# Mutating a minibinder against a Neisseria polymer-forming cytoskeletal protein

The target was a polymer-forming cytoskeletal protein from Neisseria.

Target sequence: MNKLCRSILIPAAVLAFSGAAYAETQTCNGTLADISIDGDVLVPARQSCTLNGTGVKGNVKVGRGGNLQAFGAIIDGDIQADKAGAVTVERARVDGDIQVKESDAIKVADTWIDGDLQLFDNNAGASVNGNRIGGNLQCKGNKGRIGGSGNQVKGNKEDQCRRL

Starting binder sequence: MSLIEVIVELQDKFGIKVIYREFAYAGGAINEKQAENLKKLLDKVPFEEEDKKLVDEILEKLPTASIEEAEKLFEELRKILKKVKEKQ

Backbone model:
Amino acid sequence: MNKLCRSILIPAAVLAFSGAAYAETQTCNGTLADISIDGDVLVPARQSCTLNGTGVKGNVKVGRGGNLQAFGAIIDGDIQADKAGAVTVERARVDGDIQVKESDAIKVADTWIDGDLQLFDNNAGASVNGNRIGGNLQCKGNKGRIGGSGNQVKGNKEDQCRRL
Amino acid sequence: MSLIEVIVELQDKFGIKVIYREFAYAGGAINEKQAENLKKLLDKVPFEEEDKKLVDEILEKLPTASIEEAEKLFEELRKILKKVKEKQ
């Protein structure tokens, strides 16, 4: 009885652990097209991921040296890239922030972002065109050219991105 | 208070399948085609008659709304959706 209760409680800790929470993270090292992910998307280190018409309820996280291309994606959370490779976001809707730090070439075009677009300490330039940004457009410490036009920013255009 | 929150509520509360690519950003809050697609989804929701009229009015305004107007319209739409009993 006690051993069975402990086994059940330990497996109940294990059974409680069989919840969908860990099944909600989707690794992407190829293309996810026209599907909905009920959780986060992870681009593994040094891998490349394309989101094409993809729904993501959670965040999109880009691992070290990973590359992201998001086309027509609808992301309920953030896009977060730190020490990543290239990051391209086009024709997307992002409810949270797009934060790209210490990464390589960046393109964000024709995208609706309810939060901030933050480009910090990136290495290979950025193109920021035709976006609607509900928060701030912040670009600081970036190397290479930061260019673009046609952005509608409800908050502030800051630092390197003051004139975009 | 964005289109995304409306779509998620339609899926979660009412079990309505949404094709996300149809709502990709294409300028403005939504375009006329996207408003038609959203209307098809909202037509599956059992709104009271008065609320259905309000929803239709919101959908008519959204394609030409400014950024600030669209936020208010989506928030109004979400409030109307919250009043509706959940689909069984």

All structures and binding effects described here were predicted by computation, and none was measured in an experiment.

## 1. Ile67 to Asp

The first mutant changed Ile67, in the binder's fourth helix, to Asp. The isoleucine had rested against target Arg132. The binder with Asp67 was predicted to bind far more avidly than the starting design, and it became the running best.

Asp67 lay against target Trp112. A negative side chain probably suited the neighborhood of the positive Arg132 better than a hydrophobic one, although no salt bridge between them appeared.

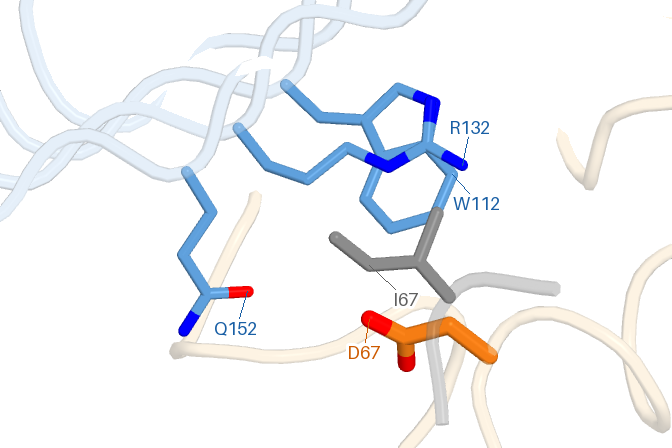
Ile67 to Asp near target Trp112, Arg132 and Gln152, with the old side chain in gray, the new one in orange and target residues in blue. The close-ups each come from a single predicted structure, whose polar contacts are dashed; a bond that most other predictions lack is treated as absent in the text.

## 2. Asp67 to Arg

The binder's new Asp67, in contact with target Trp112, was next changed to Arg. In the predictions, this variant performed far worse against the target than the running best.

No reliable bound arrangement emerged. A long, positive side chain may have been repelled by target Arg132, which would agree with the gain from Asp. Asp67 stayed.

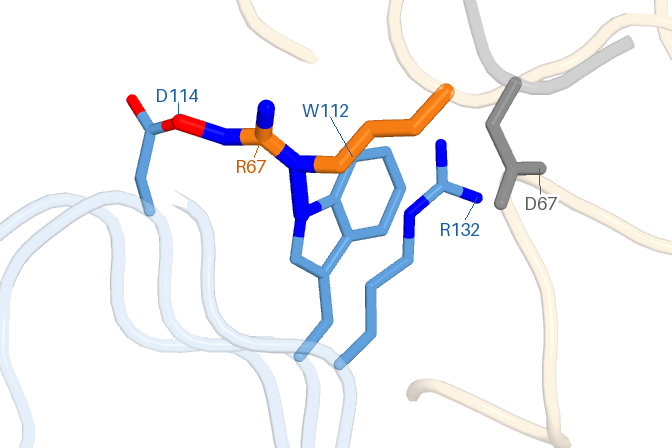
Asp67 to Arg, with target Trp112, Asp114 and Arg132.

## 3. Ile7 to Trp

Ile7, in the binder's first helix, had no consistent contact with the target and was changed to Trp. For this variant, the interface was predicted to bind far worse, and the mutation was dropped.

The mutant could not be placed on the target with confidence, so contacts offered no explanation. The bulky indole may have disturbed how the helix sat against the rest of the binder.

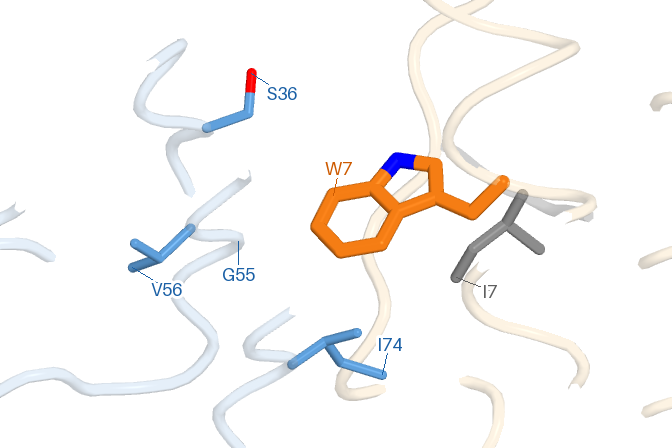
Ile7 to Trp, superimposed on the earlier design's pose, with target Ser36, Gly55, Val56 and Ile74.

## 4. Glu71 to Phe

Glu71, in the binder's fourth helix, was changed to Phe. The glutamate had touched target Trp112 and formed salt bridges with Arg132 and Lys154, while lying near the like-charged Asp114. Of the two designs, the better predicted binder was the running best, by a wide margin.

Phe71 found no lasting hold on the target, and binder Ile4 lost contact with target Arg93 and Val94. The rigid ring probably could not follow the glutamate's path along Trp112. A new salt bridge from binder Asp67 to target Arg132 did not rescue the mutant.

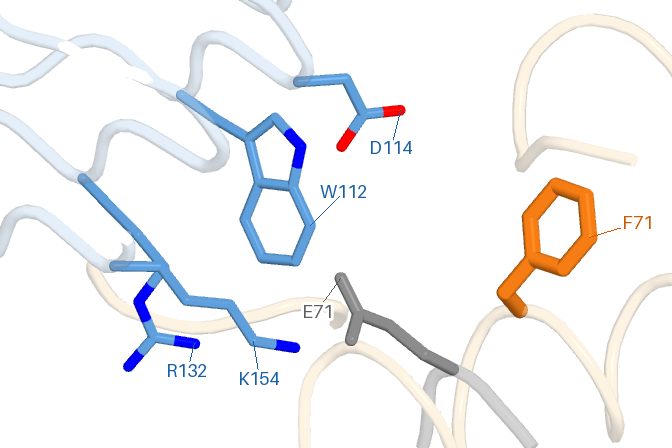
Glu71 to Phe, with target Trp112, Asp114, Arg132 and Lys154.

## 5. Glu71 to Met

The same binder Glu71, with its contacts to target Trp112, Arg132 and Lys154, was then changed to Met. Predicted affinity held at about the same level, and the running best kept its glutamate.

Met71 gave up the salt bridges but still lay against Trp112. Set beside the Phe result, this suggested that a flexible chain able to reach Trp112 mattered more than charge. Relief from repulsion by target Asp114 may also have offset the lost bridges.

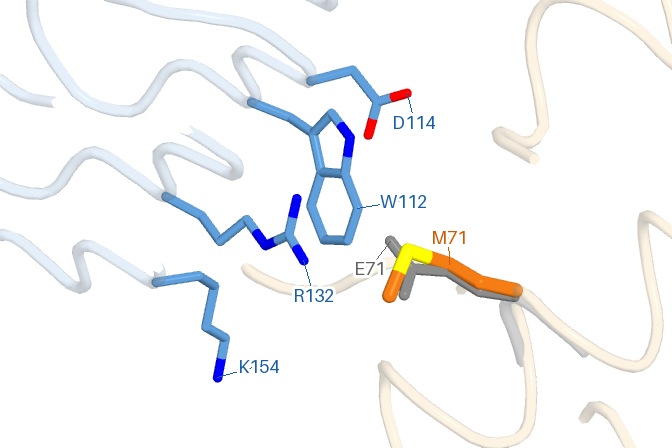
Glu71 to Met, with target Trp112, Asp114, Arg132 and Lys154.

## 6. Glu68 to Asp

Glu68, in the binder's fourth helix, only grazed target Lys154 and was shortened to Asp. The binder with Asp68 was expected to bind about as avidly as the running best, and the mutation was not carried forward.

Asp68 formed a salt bridge with Lys154, while binder Asp12 lost its packing against target Lys57. These changes may have cancelled, or the bridge may have been worth little, as is common where water competes for the charges.

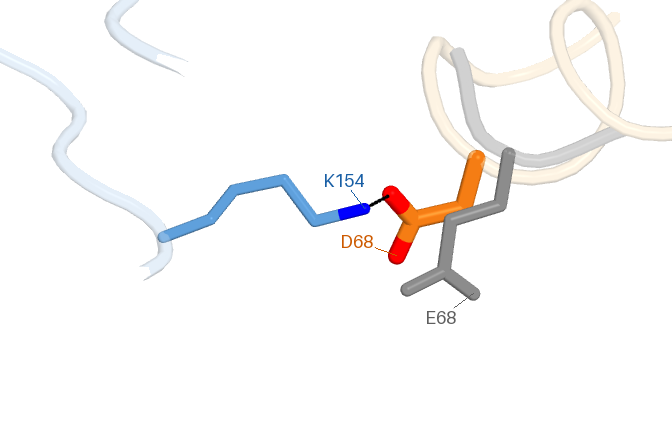
Glu68 to Asp, with target Lys154.

## 7. Arg21 to Glu

Arg21, in a binder loop, was changed to Glu. The arginine had formed a salt bridge with target Asp34, hydrogen-bonded to Asn52, and lain against Asn52 and Gly53. The Glu21 variant performed worse than the running best in modelled binding, so Arg21 stayed.

Glu21 lost those contacts and paired with target Arg91 instead. The new salt bridge apparently could not replace the arginine's combination of charge pairing, hydrogen bonding and packing.

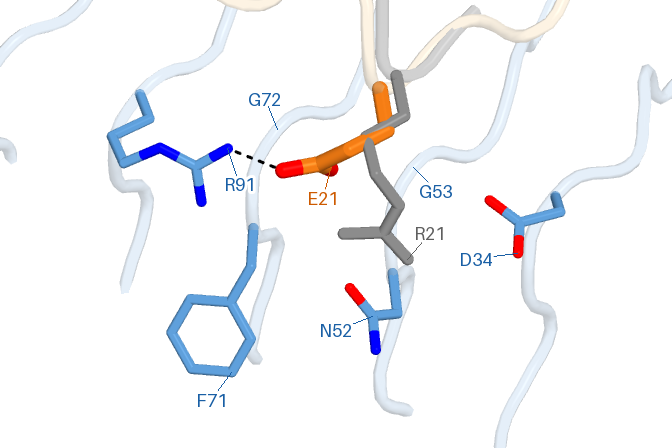
Arg21 to Glu, with target Asp34, Asn52, Gly53, Phe71, Gly72 and Arg91.

## 8. Val8 to Phe

Val8, in the binder's first helix, just brushed target Lys57 and Asp76 and was changed to Phe. For this variant, the interface was computed to bind better. It became the running best, carrying both Phe8 and Asp67.

The ring spread across target Gly55, Val56, Lys57, Ile74 and Asp76, probably covering a surface that valine was too short to reach. Glycine has no side chain, so it lets a flat ring approach the backbone closely. Binder Met1 also gained contact with target Trp112 and backbone hydrogen bonds to Asp95 and Asp114, which may have contributed.

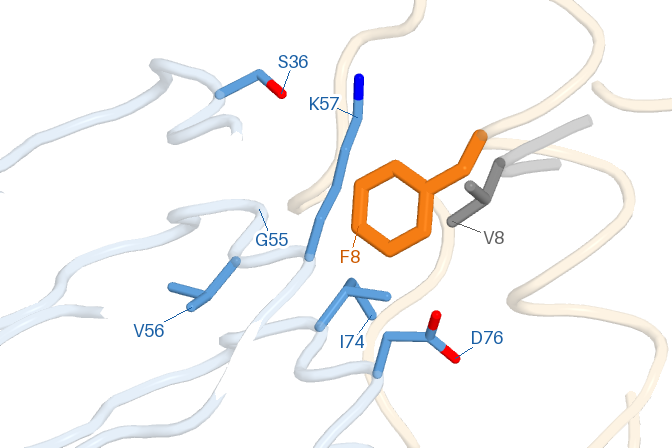
Val8 to Phe, with target Ser36, Gly55, Val56, Lys57, Ile74 and Asp76.

## 9. Ala26 to Pro

Ala26, a binder loop residue with no persistent target contact, was changed to Pro. Between this variant and the running best, the predictions strongly favored the running best.

Pro26 barely reached target Arg93, and nearby contacts shifted, with binder Arg21 losing its hydrogen bond to the backbone of target Asn52. Proline restricts backbone geometry and lacks an amide hydrogen, so it may have forced the loop into a less suitable shape.

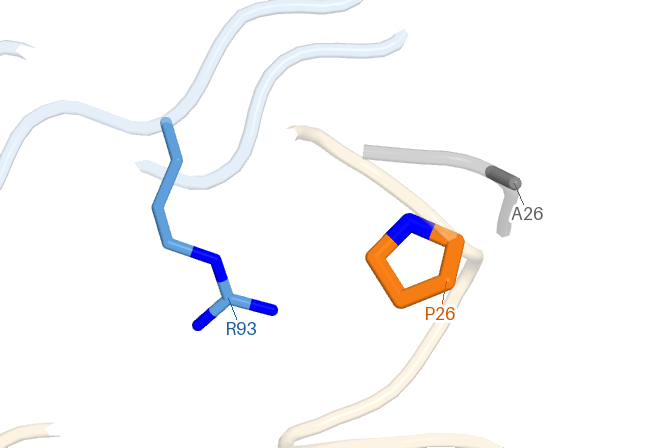
Ala26 to Pro, with target Arg93.

## 10. Tyr20 to Ser

Tyr20, in the same binder loop, lay across target Ser36, Gly55 and Ile74 and was changed to Ser. As a result, predicted affinity decreased sharply, and Tyr20 was retained.

The prediction gave no trustworthy placement for the mutant. Serine offers a hydroxyl but no ring, which suggested that the tyrosine's broad packing surface had helped to anchor the loop.

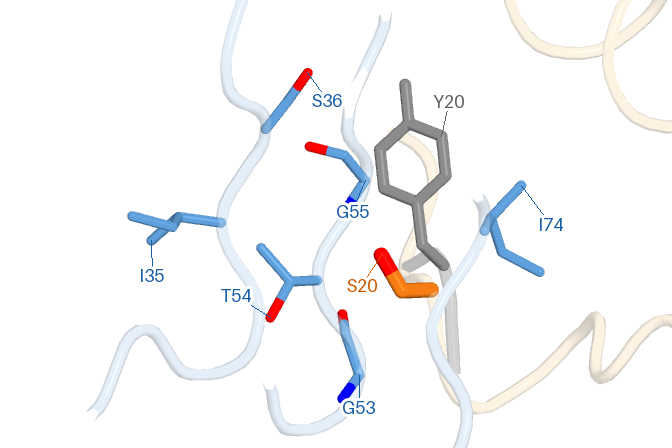
Tyr20 to Ser, superimposed on the earlier design's pose, with target Ile35, Ser36, Gly53, Thr54, Gly55 and Ile74.

## 11. Glu5 to Lys

Glu5, in the binder's first helix, sat near the like charges of target Asp76 and Asp95 and was changed to Lys. The binder with Lys5 was predicted to bind about as avidly as the running best, which remained unchanged.

Lys5 lay against these aspartates and formed salt bridges with them. The contacts did not explain why turning repulsion into attraction brought no gain. The cost of ordering the lysine and stripping away its water may have absorbed the benefit.

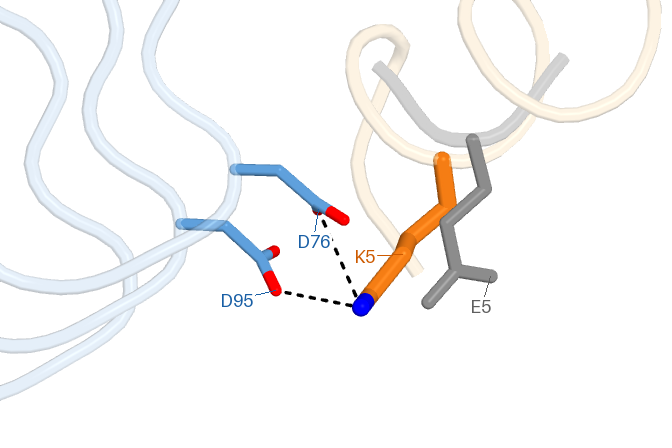
Glu5 to Lys, with target Asp76 and Asp95.

## 12. Ile4 to Phe

Ile4, in the binder's first helix, nestled among target Ile74, Asp76, Arg93 and Asp95 and was changed to Phe. Against the target, this variant was predicted to perform far worse than the running best, and it was set aside.

Phe4 kept those neighbors and added target Ile75 and Val94, while binder Phe8 lost contact with target Val56. The larger side chain may have wedged the helix out of position, touching more of the target while fitting it less well.

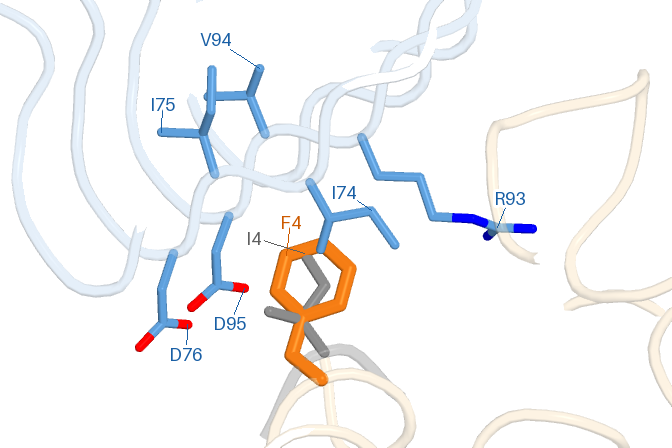
Ile4 to Phe, with target Ile74, Ile75, Asp76, Arg93, Val94 and Asp95.

## 13. Ala29 to Glu

Binder loop residue Ala29 was changed to Glu. The alanine had rested on target Trp112, and its backbone had hydrogen-bonded to target Arg93. For the Glu29 variant, the modelled interface bound far worse, so Ala29 stayed.

Glu29 preserved those contacts and added a salt bridge with Arg93, but binder Glu71 no longer reached Trp112. A larger, charged side chain may have crowded this spot or been costly to shield from water beside the indole ring.

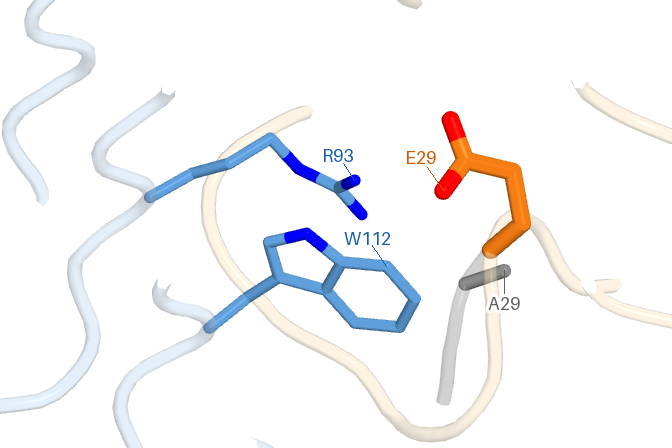
Ala29 to Glu, with target Arg93 and Trp112.

## 14. Phe8 to Trp

Binder Phe8, which covered target Gly55, Val56, Lys57, Ile74 and Asp76, was enlarged to Trp. Of the two designs, the running best was the better binder in the predictions.

Trp8 gained a hydrogen bond to Asp76 but lost Gly55 and Ile74, and binder Met1 let go of target Asp95, Trp112 and Asp114. The indole probably could not settle into the space that suited the smaller phenyl ring.

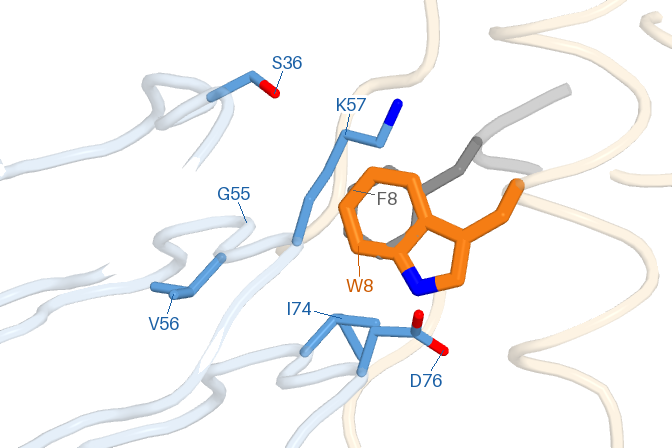
Phe8 to Trp, with target Ser36, Gly55, Val56, Lys57, Ile74 and Asp76.

## 15. Phe8 to Gln

Binder Phe8, seated on that same patch around target Gly55 and Ile74, was next changed to Gln. With this mutation, computed affinity fell steeply, and Phe8 was kept.

Gln8 made no sustained contact with the target, and binder Gln11 lost its hydrogen bond to target Ser36. A flexible, polar side chain probably had little reason to leave water for this surface. Taken together, Val, Phe, Trp and Gln pointed to a preference for a flat, nonpolar group of moderate size.

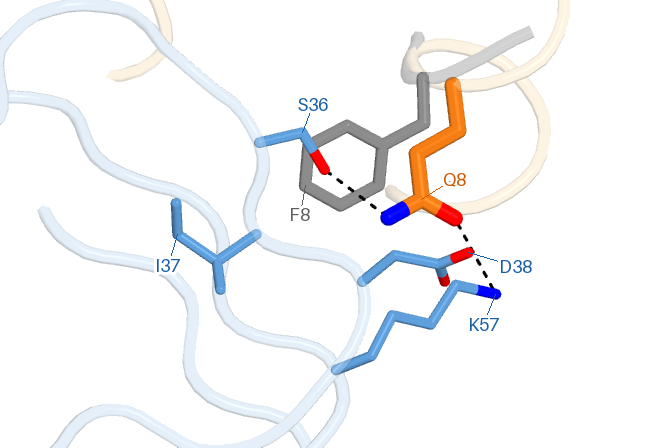
Phe8 to Gln, with the old binder superimposed on the new pose, beside target Ser36, Ile37, Asp38 and Lys57.

## 16. Phe23 to Ile

Binder loop residue Phe23, whose backbone hydrogen-bonded to target Arg93, was changed to Ile. The binder with Ile23 was expected to bind far less avidly than the running best, and the mutation was dropped.

The hydrogen bond survived, so the residue's own contacts did not account for the loss. The phenyl ring may have supported the loop from within the binder in a way that branched isoleucine could not. Elsewhere, binder Phe8 lost contact with target Val56.

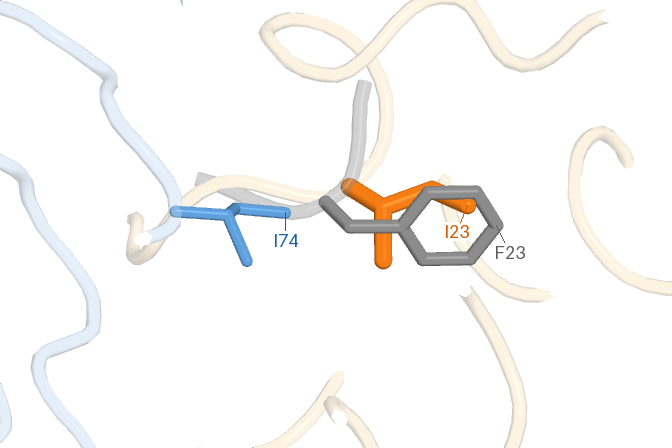
Phe23 to Ile, with target Ile74.

## The final design and what the target favored

The best design overall was mutant 8, which combined Ile67 to Asp with Val8 to Phe. It was predicted to bind far better than the starting design, and its interface was modelled with confidence.

Final binder sequence: MSLIEVIFELQDKFGIKVIYREFAYAGGAINEKQAENLKKLLDKVPFEEEDKKLVDEILEKLPTASDEEAEKLFEELRKILKKVKEKQ

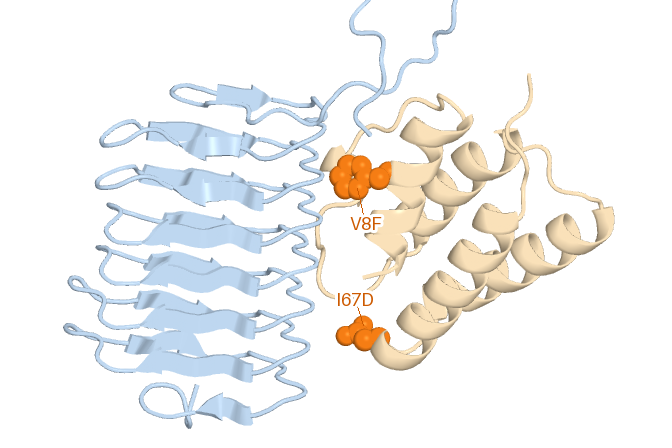
The whole final complex, with the target in pale blue, the binder in pale orange and the side chains that differ from the start as orange spheres.

Three parts of the binder carried most of the modelled interface. In the first helix, the predictions favored closely fitted nonpolar side chains around target Ile74, with Ile at position 4 and Phe at position 8. Larger rings at either position, or polar Gln at position 8, were disfavored.

In the binder loop, they favored aromatic Tyr20 over target Ser36, Gly55 and Ile74, positive Arg21 beside target Asp34 and Asn52, and small Ala29 against target Trp112. The loop's backbone also hydrogen-bonded to target Arg93 through Phe23 and Ala29, and to target Arg91 through Tyr25, which was never varied.

In the fourth helix, the predictions favored small, acidic Asp over Ile or Arg at position 67, near target Trp112 and Arg132. At binder position 71 they favored a flexible chain that reached Trp112, with Glu and Met serving about equally and Phe faring far worse.

The predictions also argued against Trp7, Ile23 and Pro26, at binder positions that probably shaped the fold more than they gripped the target. New salt bridges from binder positions 5, 21, 29 and 68 brought no predicted gain. Overall, the predictions favored a preserved loop and side chains matched in size and charge to their surroundings over simply adding contacts.